An antibody Fv against a cyanobacterial phosphopantetheine-binding protein

The target is a phosphopantetheine-binding protein from Cyanophyceae, possibly one domain of a larger chain.

Target sequence: MSTVSENNNGNGDAPKKPGSEADIQAWLVSYLAELLEIESDEIDVKIPFDRYGLDSSAAVGLTGDLEDWLGSEIDPTLMYDYPTIQAMAQHLAIEG

The binder is an antibody Fv, numbered sequentially along each chain. Starting sequences: VH: EVKLQESGPSLVKPSQTLSLTCSVTGDSITSGDWSWIRQFPGNRLEYMGFVNGEEGKFYNPSLKSRISITRDTSKNQYYLDLNSVTTEDTAVYYCANDSGEYWGQGTTVTVSS VL: DIELTQSPATLSVTPGNSVSISCRASQSLQRSDGTNRLFWYQQKSHESPRLLIKYASTLESGIPSRFSGSGSGTDFTLSINSVETEDLAVYFCQQAKTLLWTFGGGTKLEIK

The predicted pose of the binder on its target:
């Protein structure tokens, strides 16, 4: 987790790089673990967000924080289309 | 009609691995969550964990170092491995679907020398 | 872990009378969508648990209407109106608000 988080509020930087899936996944694991107040190793990237009890308010917050970290706009339907950490990270790594 | 059926040994020695199979008919394990639950003498129920259709896994933190739940979609079966058992693992073991609507009949496992 | 405390541990009842079983959770079982993730099961001797009530108050298909569930948040009740002899069983509450299901300790219903 070494790059985009250091560029506060996205200065209009380029989309995330190819191969950054691991970084996005690690960010999401850390974010969800902190939000749920559990250890990161209790997070499985293939379990849907709603199974963890992530409500719509938290989902909006996550999406907004993710936009800020990546420095790019994110489709508001992201979590419906990509309902797991793995699916979301894979999608975002491709679309840049 | 969805049916779940547990199979495996009824007697396991301490320190060995308990291995159980849940056979599912009437539904595909490629979707949904597929659980293991056990019931101790005295009726206490303990949730052990699940595997989902994407191979996502959740384990009860109290068992995390000893438990593995896996599946074989070609056989429509999922499995429990519990390592390093002690007499405290003596229980009836159930498999169940995610809604709790369908449970297997249960299999009694005794851990004893 | 969310603890579920059932009371009483044992009930004795004459057929035809009504009973209530309490389940209290250590934290709210309600998710943001308003649903209460509390479930009731019946377990007869030498059988697996049988789902009776889902989401605190929704009767499972095939369950007699003399069973009902109520409550929200942390306090839930299973009611059996006009108990029948076949209702002899242990009754459990279970929560699925979190990935880790937890169960109440059970209430044994005995028939006088």
């Amino acid at each position: 987790m070494s790059t985009v988080s250091e560029n506060n509020n996205g200065n209009g930087d380029a989309p995330k790089k190819p191969g950054s899936e691991a970084d996005i996944q690690a960010w999401l694991v850390s974010y969800l673990a902190e939000l749920l107040e559990i250890e990161s190793d209790e997070i499985d990237v293939k379990i849907p967000f709603d199974r963890y009890g992530l409500d719509s308010s938290a989902a909006v917050g996550l999406t907004g924080d993710l936009e800020d970290w990546l420095g790019s706009e994110i489709d508001p339907t992201l979590m419906y289309d990509y309902p797991t950490i793995q699916a979301m990270a894979q999608h975002l790594a491709i679309e840049g | 009609e969805v049916k779940l059926q547990e199979s495996g040994p009824s007697l396991v020695k301490p320190s060995q691995t308990l291995s159980l199979t849940c056979s599912v008919t009437g539904d595909s394990i490629t979707s949904g969550d597929w659980s293991w639950i056990r019931q101790f003498p005295g009726n206490r129920l303990e949730y052990m964990g699940f595997v989902n259709g994407e191979e996502g896994k959740f384990y009860n933190p109290s068992l995390k170092s000893r438990i593995s739940i896996t599946r074989d979609t070609s056989k429509n079966q999922y499995y429990l491995d519990l390592n390093s058992v002690t007499t405290e693992d003596t229980a009836v073991y159930y498999c169940a679907n995610d809604s709790g609507e369908y449970w297997g009949q249960g299999t009694t496992v005794t851990v004893s020398s | 872990d969310i603890e579920l405390t059932q009371s009483p541990a044992t009930l004795s009842v004459t057929p035809g009378n009504s009973v209530s079983i309490s389940c209290r959770a250590s934290q709210s079982l309600q998710r943001s969508d308003g649903t209460n993730r509390l479930f009731w099961y019946q377990q007869k001797s030498h059988e697996s648990p049988r789902l009776l009530i889902k989401y605190a108050s929704t009767l499972e298909s095939g369950i007699p209407s003399r069973f009902s569930g109520s409550g929200s948040g942390t306090d839930f009740t299973l009611s059996i109106n006009s108990v029948e002899t076949e209702d002899l069983a242990v009754y459990f509450c279970q929560q699925a608000k979190t990935l880790l299901w937890t169960f109440g300790g059970g209430t044994k219903l005995e028939i006088k």

The site spans helices and loops from target Glu39 to Ser56. It is largely acidic, but includes basic Lys46 and Arg51 and nonpolar Ile47 and Pro48. All structures and outcomes here are computed predictions, and none comes from an assay.

Initially, heavy Asp33 forms a salt bridge with target Arg51, heavy Phe50 lies against target Ile47 and Arg51, and light Leu99 against target Arg51 and Tyr52. Heavy Asn52, heavy Lys57 and light Arg31 make hydrogen bonds along the site, while heavy Lys64 pairs with target Asp41. Each mutant is built on, and compared with, the best design so far, called the incumbent.

Once light tryptophan 101 to tyrosine is adopted, the binder is predicted to hold the target more tightly. The tryptophan makes no lasting contact, whereas the tyrosine rests against target Arg51 and hydrogen-bonds to it, probably because its smaller ring and hydroxyl suit the guanidinium group. Heavy Asp98 gains a salt bridge to Arg51 and heavy Glu54 engages target Lys46, although heavy Lys64 releases target Asp41. This mutant becomes the incumbent.

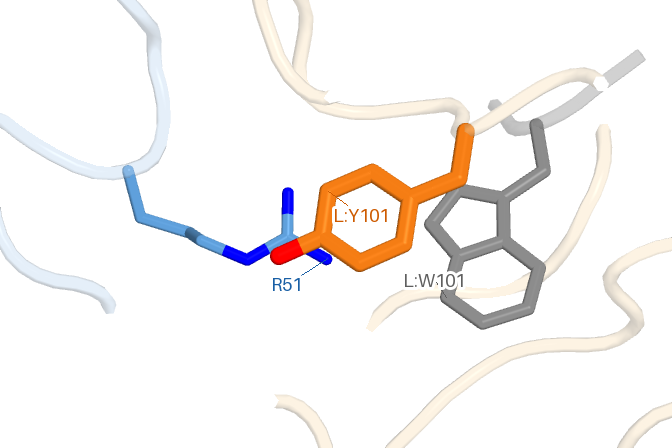
Light tryptophan 101 to tyrosine beside target Arg51, with the old side chain gray, the new one orange and the target blue. The close-ups each come from a single predicted structure, whose polar contacts are dashed; a bond that most other predictions lack is treated as absent in the text.

When heavy glutamate 54 to glycine and heavy glycine 56 to lysine are combined, binding is expected to decrease sharply. In the incumbent, Glu54 lies against target Lys46 and bonds to it through the backbone, while Gly56 grazes target Asp44, Lys46 and Ile47. The mutant cannot be placed reliably, so lost packing and crowding by the lysine remain conjectures.

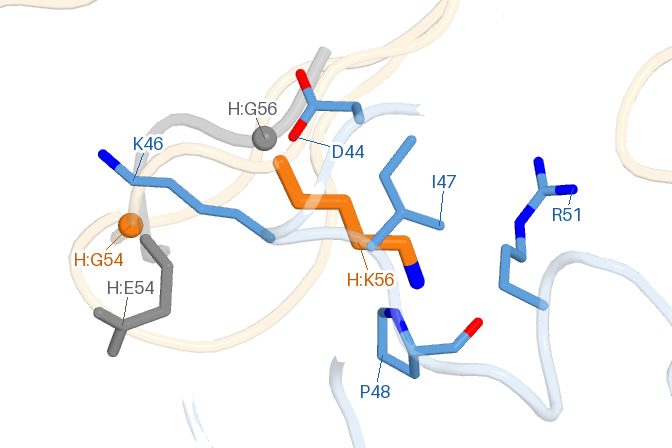
Heavy glutamate 54 to glycine and glycine 56 to lysine, overlaid on the earlier pose near target Lys46 and Ile47.

With light leucine 99 to glutamine and light tyrosine 101 to aspartate in place, modelled engagement is far worse. Both original residues lie against target Arg51, and the leucine also covers target Tyr52. No dependable pose emerges. An aspartate could complement arginine, but charge apparently cannot make up for the surfaces these mutations together remove.

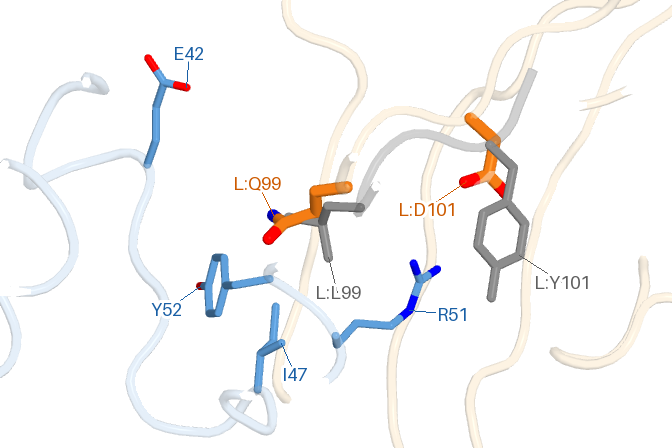
Light leucine 99 to glutamine and tyrosine 101 to aspartate near target Ile47, Arg51 and Tyr52.

For heavy glutamate 55 to aspartate with heavy phenylalanine 58 to tyrosine, we would expect stronger binding. Both positions remain peripheral: Asp55 brushes target Lys46, and Tyr58 brushes target Glu42 as well as the Ile47 that phenylalanine reached. Heavy Lys64 recovers its salt bridge to target Asp41, while heavy Glu54 loses hold of Lys46. These shifts do not clearly explain the gain. Both mutations pass into the incumbent.

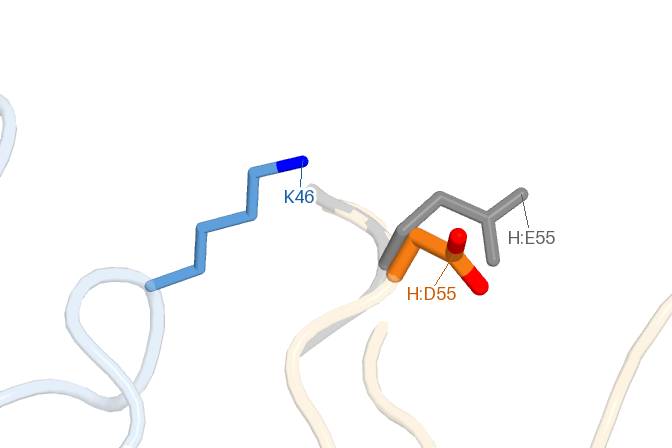
Heavy glutamate 55 to aspartate beside target Lys46.

Changing light lysine 97 to leucine should leave binding about the same. Either side chain only skims target Gly53, so the positive charge seems to contribute little. The incumbent stays.

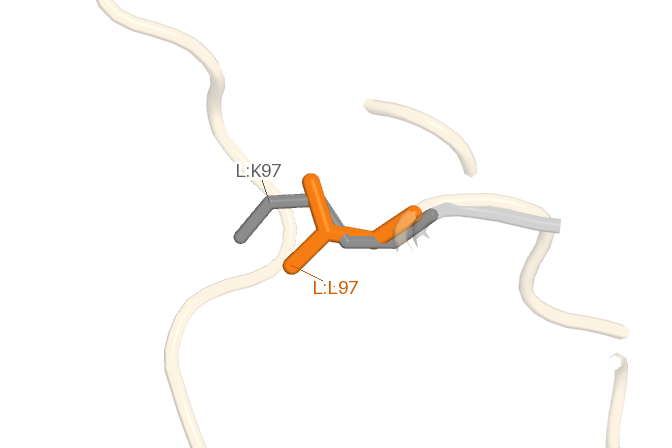
Light lysine 97 to leucine, with no target residue near enough to draw.

Carrying heavy aspartate 98 to asparagine, the Fv is predicted to be a weaker binder. The amide keeps the shape but drops the charge, and the salt bridge to target Arg51 dwindles to a glancing contact. Arg51 also loses its hydrogen bonds with heavy Tyr47 and the light Leu99 backbone, and its packing with light Tyr101. The carboxylate probably holds the arginine where these partners can reach it.

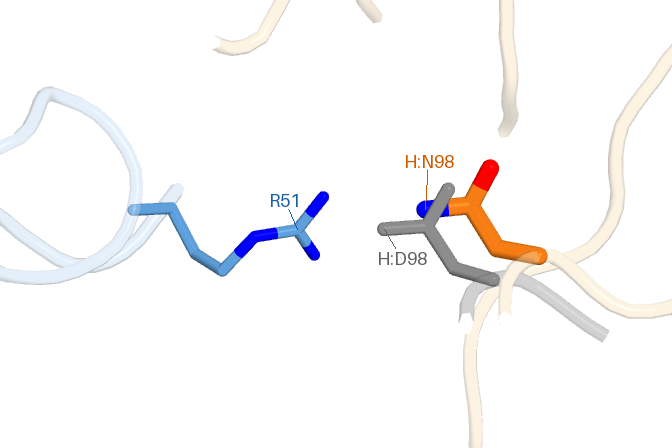
Heavy aspartate 98 to asparagine beside target Arg51.

Once light lysine 97 to glutamine is introduced, predicted binding is essentially as before. Glutamine likewise just grazes target Gly53. Contacts appear elsewhere, from heavy Glu54 to target Lys46 and from light Arg31 and Ser32 to target Asp55, but bring no clear advantage, and the lysine is retained.

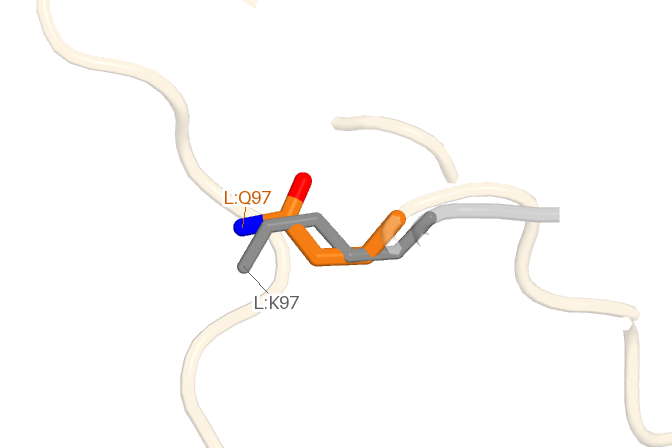
Light lysine 97 to glutamine, with no target residue within drawing range.

When heavy asparagine 52 to serine joins heavy lysine 57 to glycine, binding is expected to fall steeply. Asn52 had hydrogen-bonded to the backbone of target Lys46, and the Lys57 backbone to target Asp44. The mutant has no trustworthy pose. Serine may be too short, or glycine may loosen the loop.

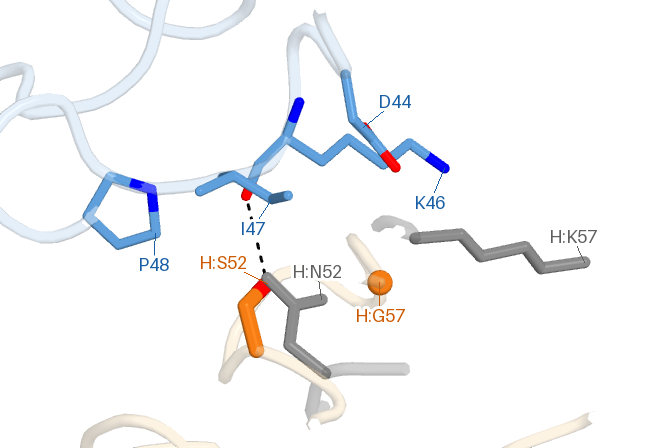
Heavy asparagine 52 to serine and lysine 57 to glycine near target Asp44 and Lys46.

With heavy asparagine 52 to tryptophan and light serine 32 to asparagine, the target is engaged much less well in the prediction. Besides the Asn52 bond to target Lys46, this disturbs a serine that touches target Asp55 and bonds to the backbone of target Ser56. The mutant's position is uncertain; either larger side chain might obstruct a close polar contact.

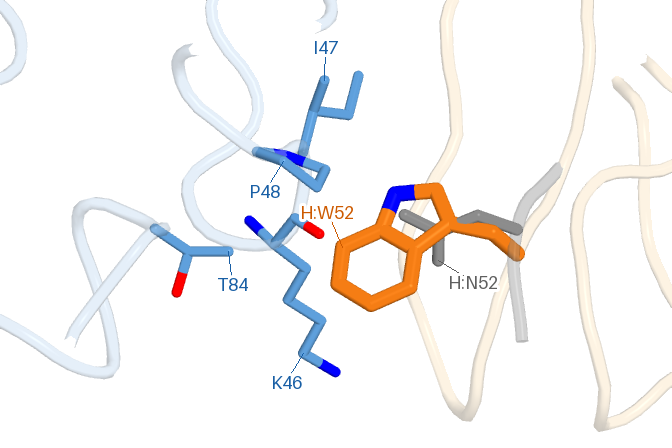
Heavy asparagine 52 to tryptophan, overlaid on the earlier pose near target Lys46, Ile47 and Pro48.

For heavy phenylalanine 50 to leucine with light leucine 99 to glutamine, we would expect much weaker binding. The original residues cover target Ile47, Arg51 and Tyr52 between them. No convincing complex is obtained, perhaps because a smaller side chain and a polar one together erode this nonpolar cover.

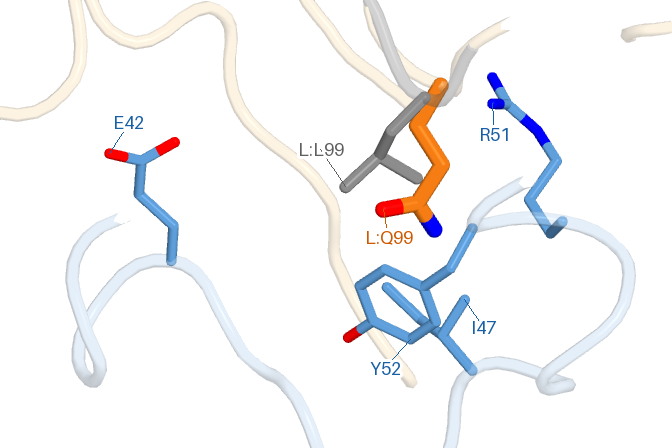
Light leucine 99 to glutamine, overlaid on the earlier pose near target Ile47, Arg51 and Tyr52.

The mutant with heavy phenylalanine 50 to tyrosine and light threonine 98 to aspartate should bind less tightly. The new ring still lies against target Ile47 and Arg51, and the aspartate, like the threonine, hardly reaches Arg51. The contacts leave the decline unexplained, though an added acid evidently does not guarantee a salt bridge.

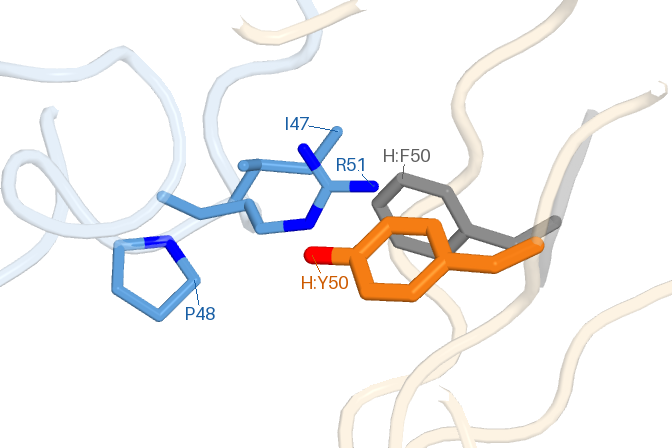
Heavy phenylalanine 50 to tyrosine near target Ile47, Pro48 and Arg51.

Carrying light tyrosine 101 to leucine, the Fv is expected to be a weaker binder. Leucine makes no persistent contact where tyrosine both packed against and bonded to target Arg51. That arginine also loses its bonds to heavy Tyr47 and the light Leu99 backbone, which suggests that the tyrosine helps organize the whole pocket.

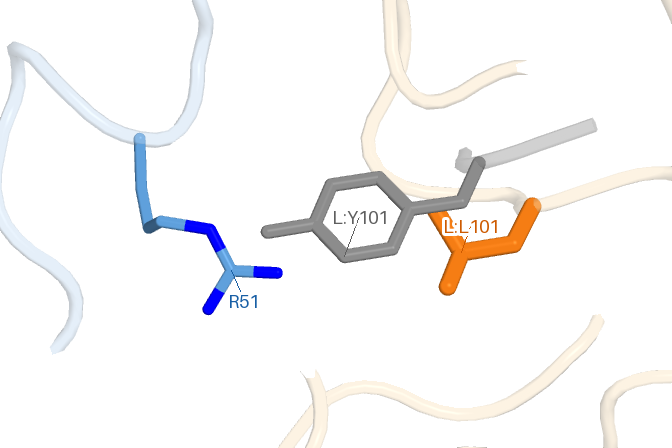
Light tyrosine 101 to leucine beside target Arg51.

Once heavy aspartate 33 to serine and heavy phenylalanine 50 to threonine are made, the binder is predicted to hold far more loosely. Asp33 only brushes target Arg51 in the incumbent, while Phe50 lies against both it and target Ile47. No reliable pose remains. Losing the ring is a plausible cause, but the lost charge may also matter.

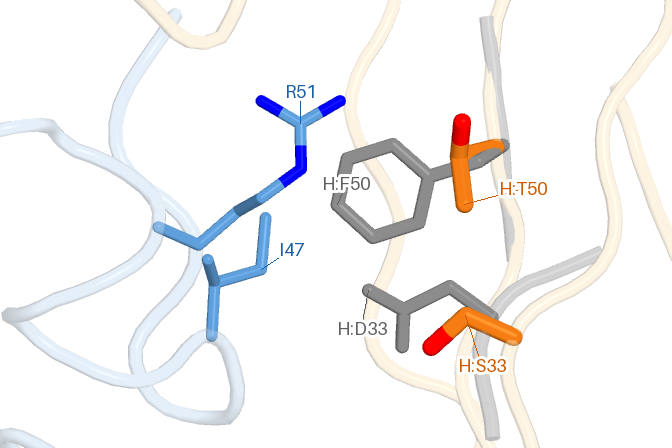
Heavy aspartate 33 to serine and phenylalanine 50 to threonine, overlaid on the earlier pose near target Ile47 and Arg51.

With light tyrosine 101 to arginine, binding is expected to decrease. A hydrogen-bonding ring gives way to a positive charge close to target Arg51, and the bonds from heavy Tyr47 and light Leu99 again disappear. Repulsion may contribute, although neutral leucine costs the same bonds, so the missing tyrosine may be explanation enough.

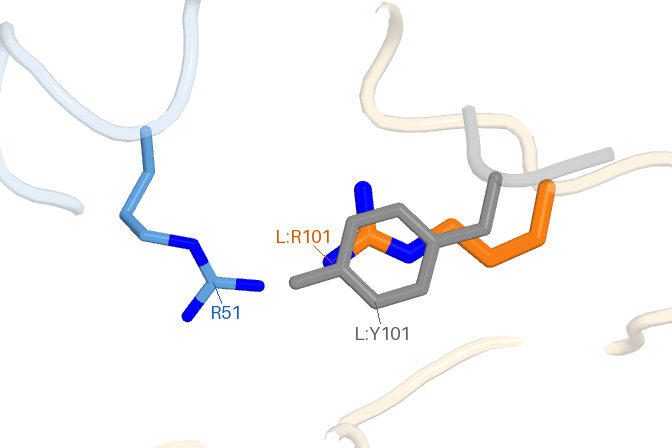
Light tyrosine 101 to arginine beside target Arg51.

With heavy phenylalanine 50 to isoleucine and light leucine 99 to tyrosine in place, modelled engagement is far worse. The packing against target Ile47, Arg51 and Tyr52 gives way to an uncertain pose. Aromatic and aliphatic side chains have traded places, so shape probably matters here beyond general hydrophobicity.

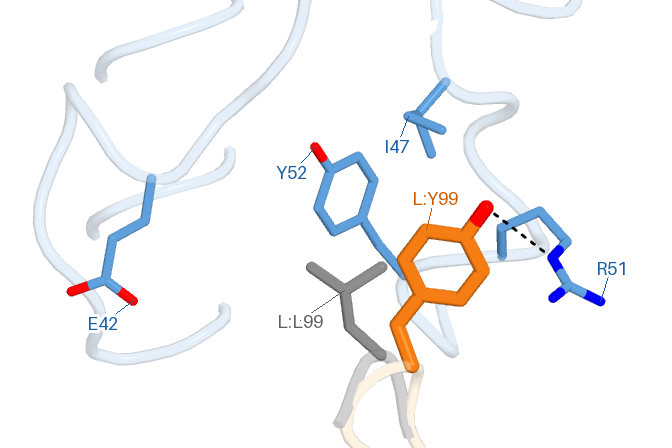
Light leucine 99 to tyrosine near target Ile47, Arg51 and Tyr52.

For heavy asparagine 52 to methionine with light tyrosine 101 to isoleucine, we would expect much weaker binding. Methionine settles against target Ile47 and Pro48 but gives up the bond to the target Lys46 backbone. Isoleucine finds no steady contact, and target Arg51 loses its bonds to heavy Tyr47 and light Leu99. The new packing seems poor compensation for these hydrogen bonds.

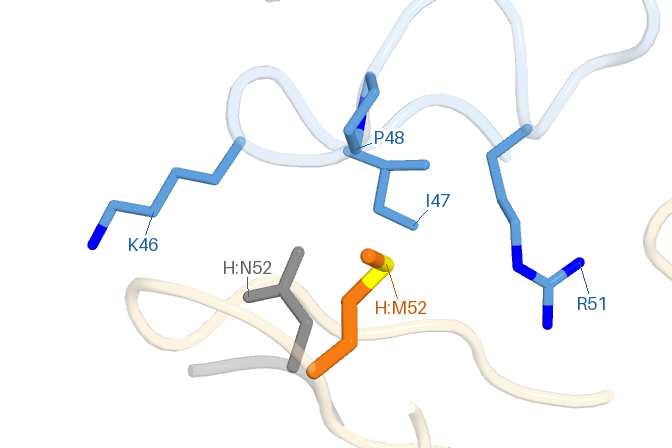
Heavy asparagine 52 to methionine near target Lys46, Ile47, Pro48 and Arg51.

The mutant with heavy glycine 56 to tyrosine and heavy tyrosine 58 to phenylalanine should bind far less tightly. Both positions had only skirted the target around Ile47, yet the mutant cannot be confidently placed. Phe58 was tolerated in earlier designs, so suspicion falls on the glycine, whose small size or backbone freedom the loop may need.

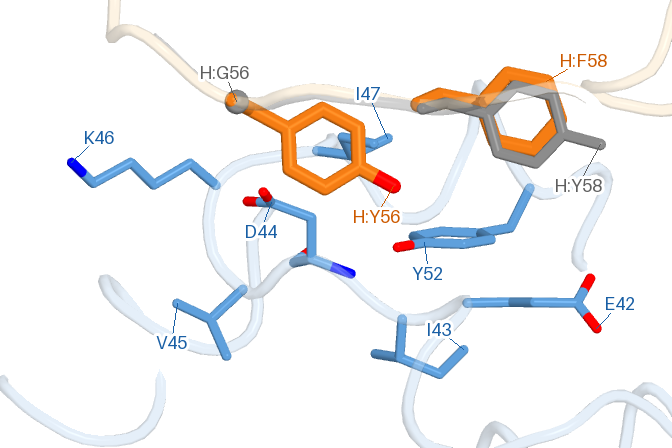
Heavy glycine 56 to tyrosine and tyrosine 58 to phenylalanine, overlaid on the earlier pose near target Glu42 through Ile47.

Carrying heavy lysine 57 to arginine and light leucine 99 to isoleucine, the Fv is predicted to be a much stronger binder. Arg57 preserves the backbone hydrogen bond to target Asp44. Ile99 keeps the leucine's contacts with target Arg51 and Tyr52 and adds packing against target Ile47. Its different branching may fit this patch better, but neither mutation is tested alone. Both are carried forward.

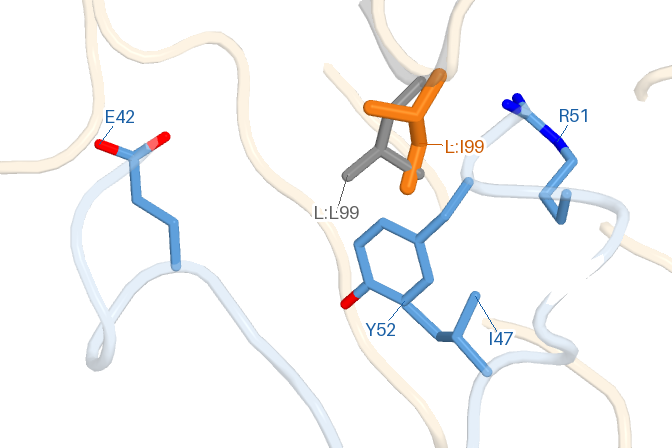
Light leucine 99 to isoleucine near target Glu42, Ile47, Arg51 and Tyr52.

This last incumbent is the best design overall, with a confidently modelled interface and predicted binding far stronger than at the start. It carries heavy Asp55, Arg57 and Tyr58, and light Ile99 and Tyr101.

Final sequences: VH: EVKLQESGPSLVKPSQTLSLTCSVTGDSITSGDWSWIRQFPGNRLEYMGFVNGEDGRYYNPSLKSRISITRDTSKNQYYLDLNSVTTEDTAVYYCANDSGEYWGQGTTVTVSS VL: DIELTQSPATLSVTPGNSVSISCRASQSLQRSDGTNRLFWYQQKSHESPRLLIKYASTLESGIPSRFSGSGSGTDFTLSINSVETEDLAVYFCQQAKTILYTFGGGTKLEIK

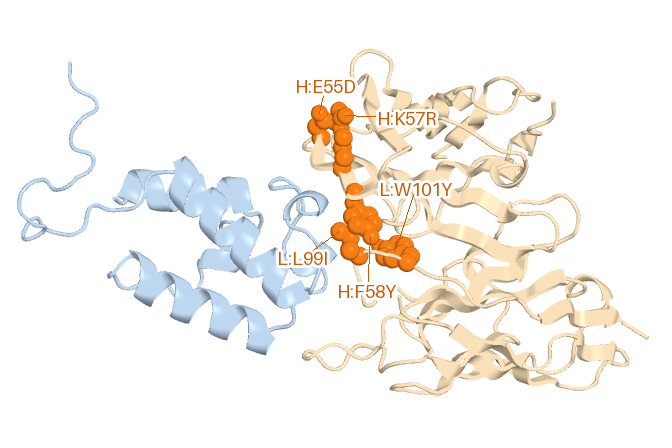
The final complex, with the target pale blue, the binder pale orange and side chains that differ from the start as orange spheres.

The predictions favor, above all, a pocket built around target Arg51. Heavy Asp33 and Asp98 supply negative charge, while heavy Tyr47 and light Tyr101 supply hydrogen bonds. Single mutations support a carboxylate at heavy 98 and a tyrosine at light 101, and argue against a neutral amide at the former or an aliphatic or basic side chain at the latter.

Beside this pocket, target Ile47 and Tyr52 appear to want well-fitted nonpolar cover, from phenylalanine at heavy 50 and a branched aliphatic residue at light 99, with isoleucine in the best design. The loop at target Asp44 and Lys46 is served by heavy Asn52 and the backbone of heavy 57, with glycine kept at heavy 56. These preferences rest on paired mutations and are less certain, but bulk at heavy 52 or 56, smaller residues at heavy 50 and polar ones at light 99 are best avoided.

At the rim, heavy Lys64 meets target Asp41 and Glu42, light Arg31 meets target Asp50, and light Ser32 bonds to target Ser56. Light 97 accepts charged, polar and nonpolar side chains with little predicted effect.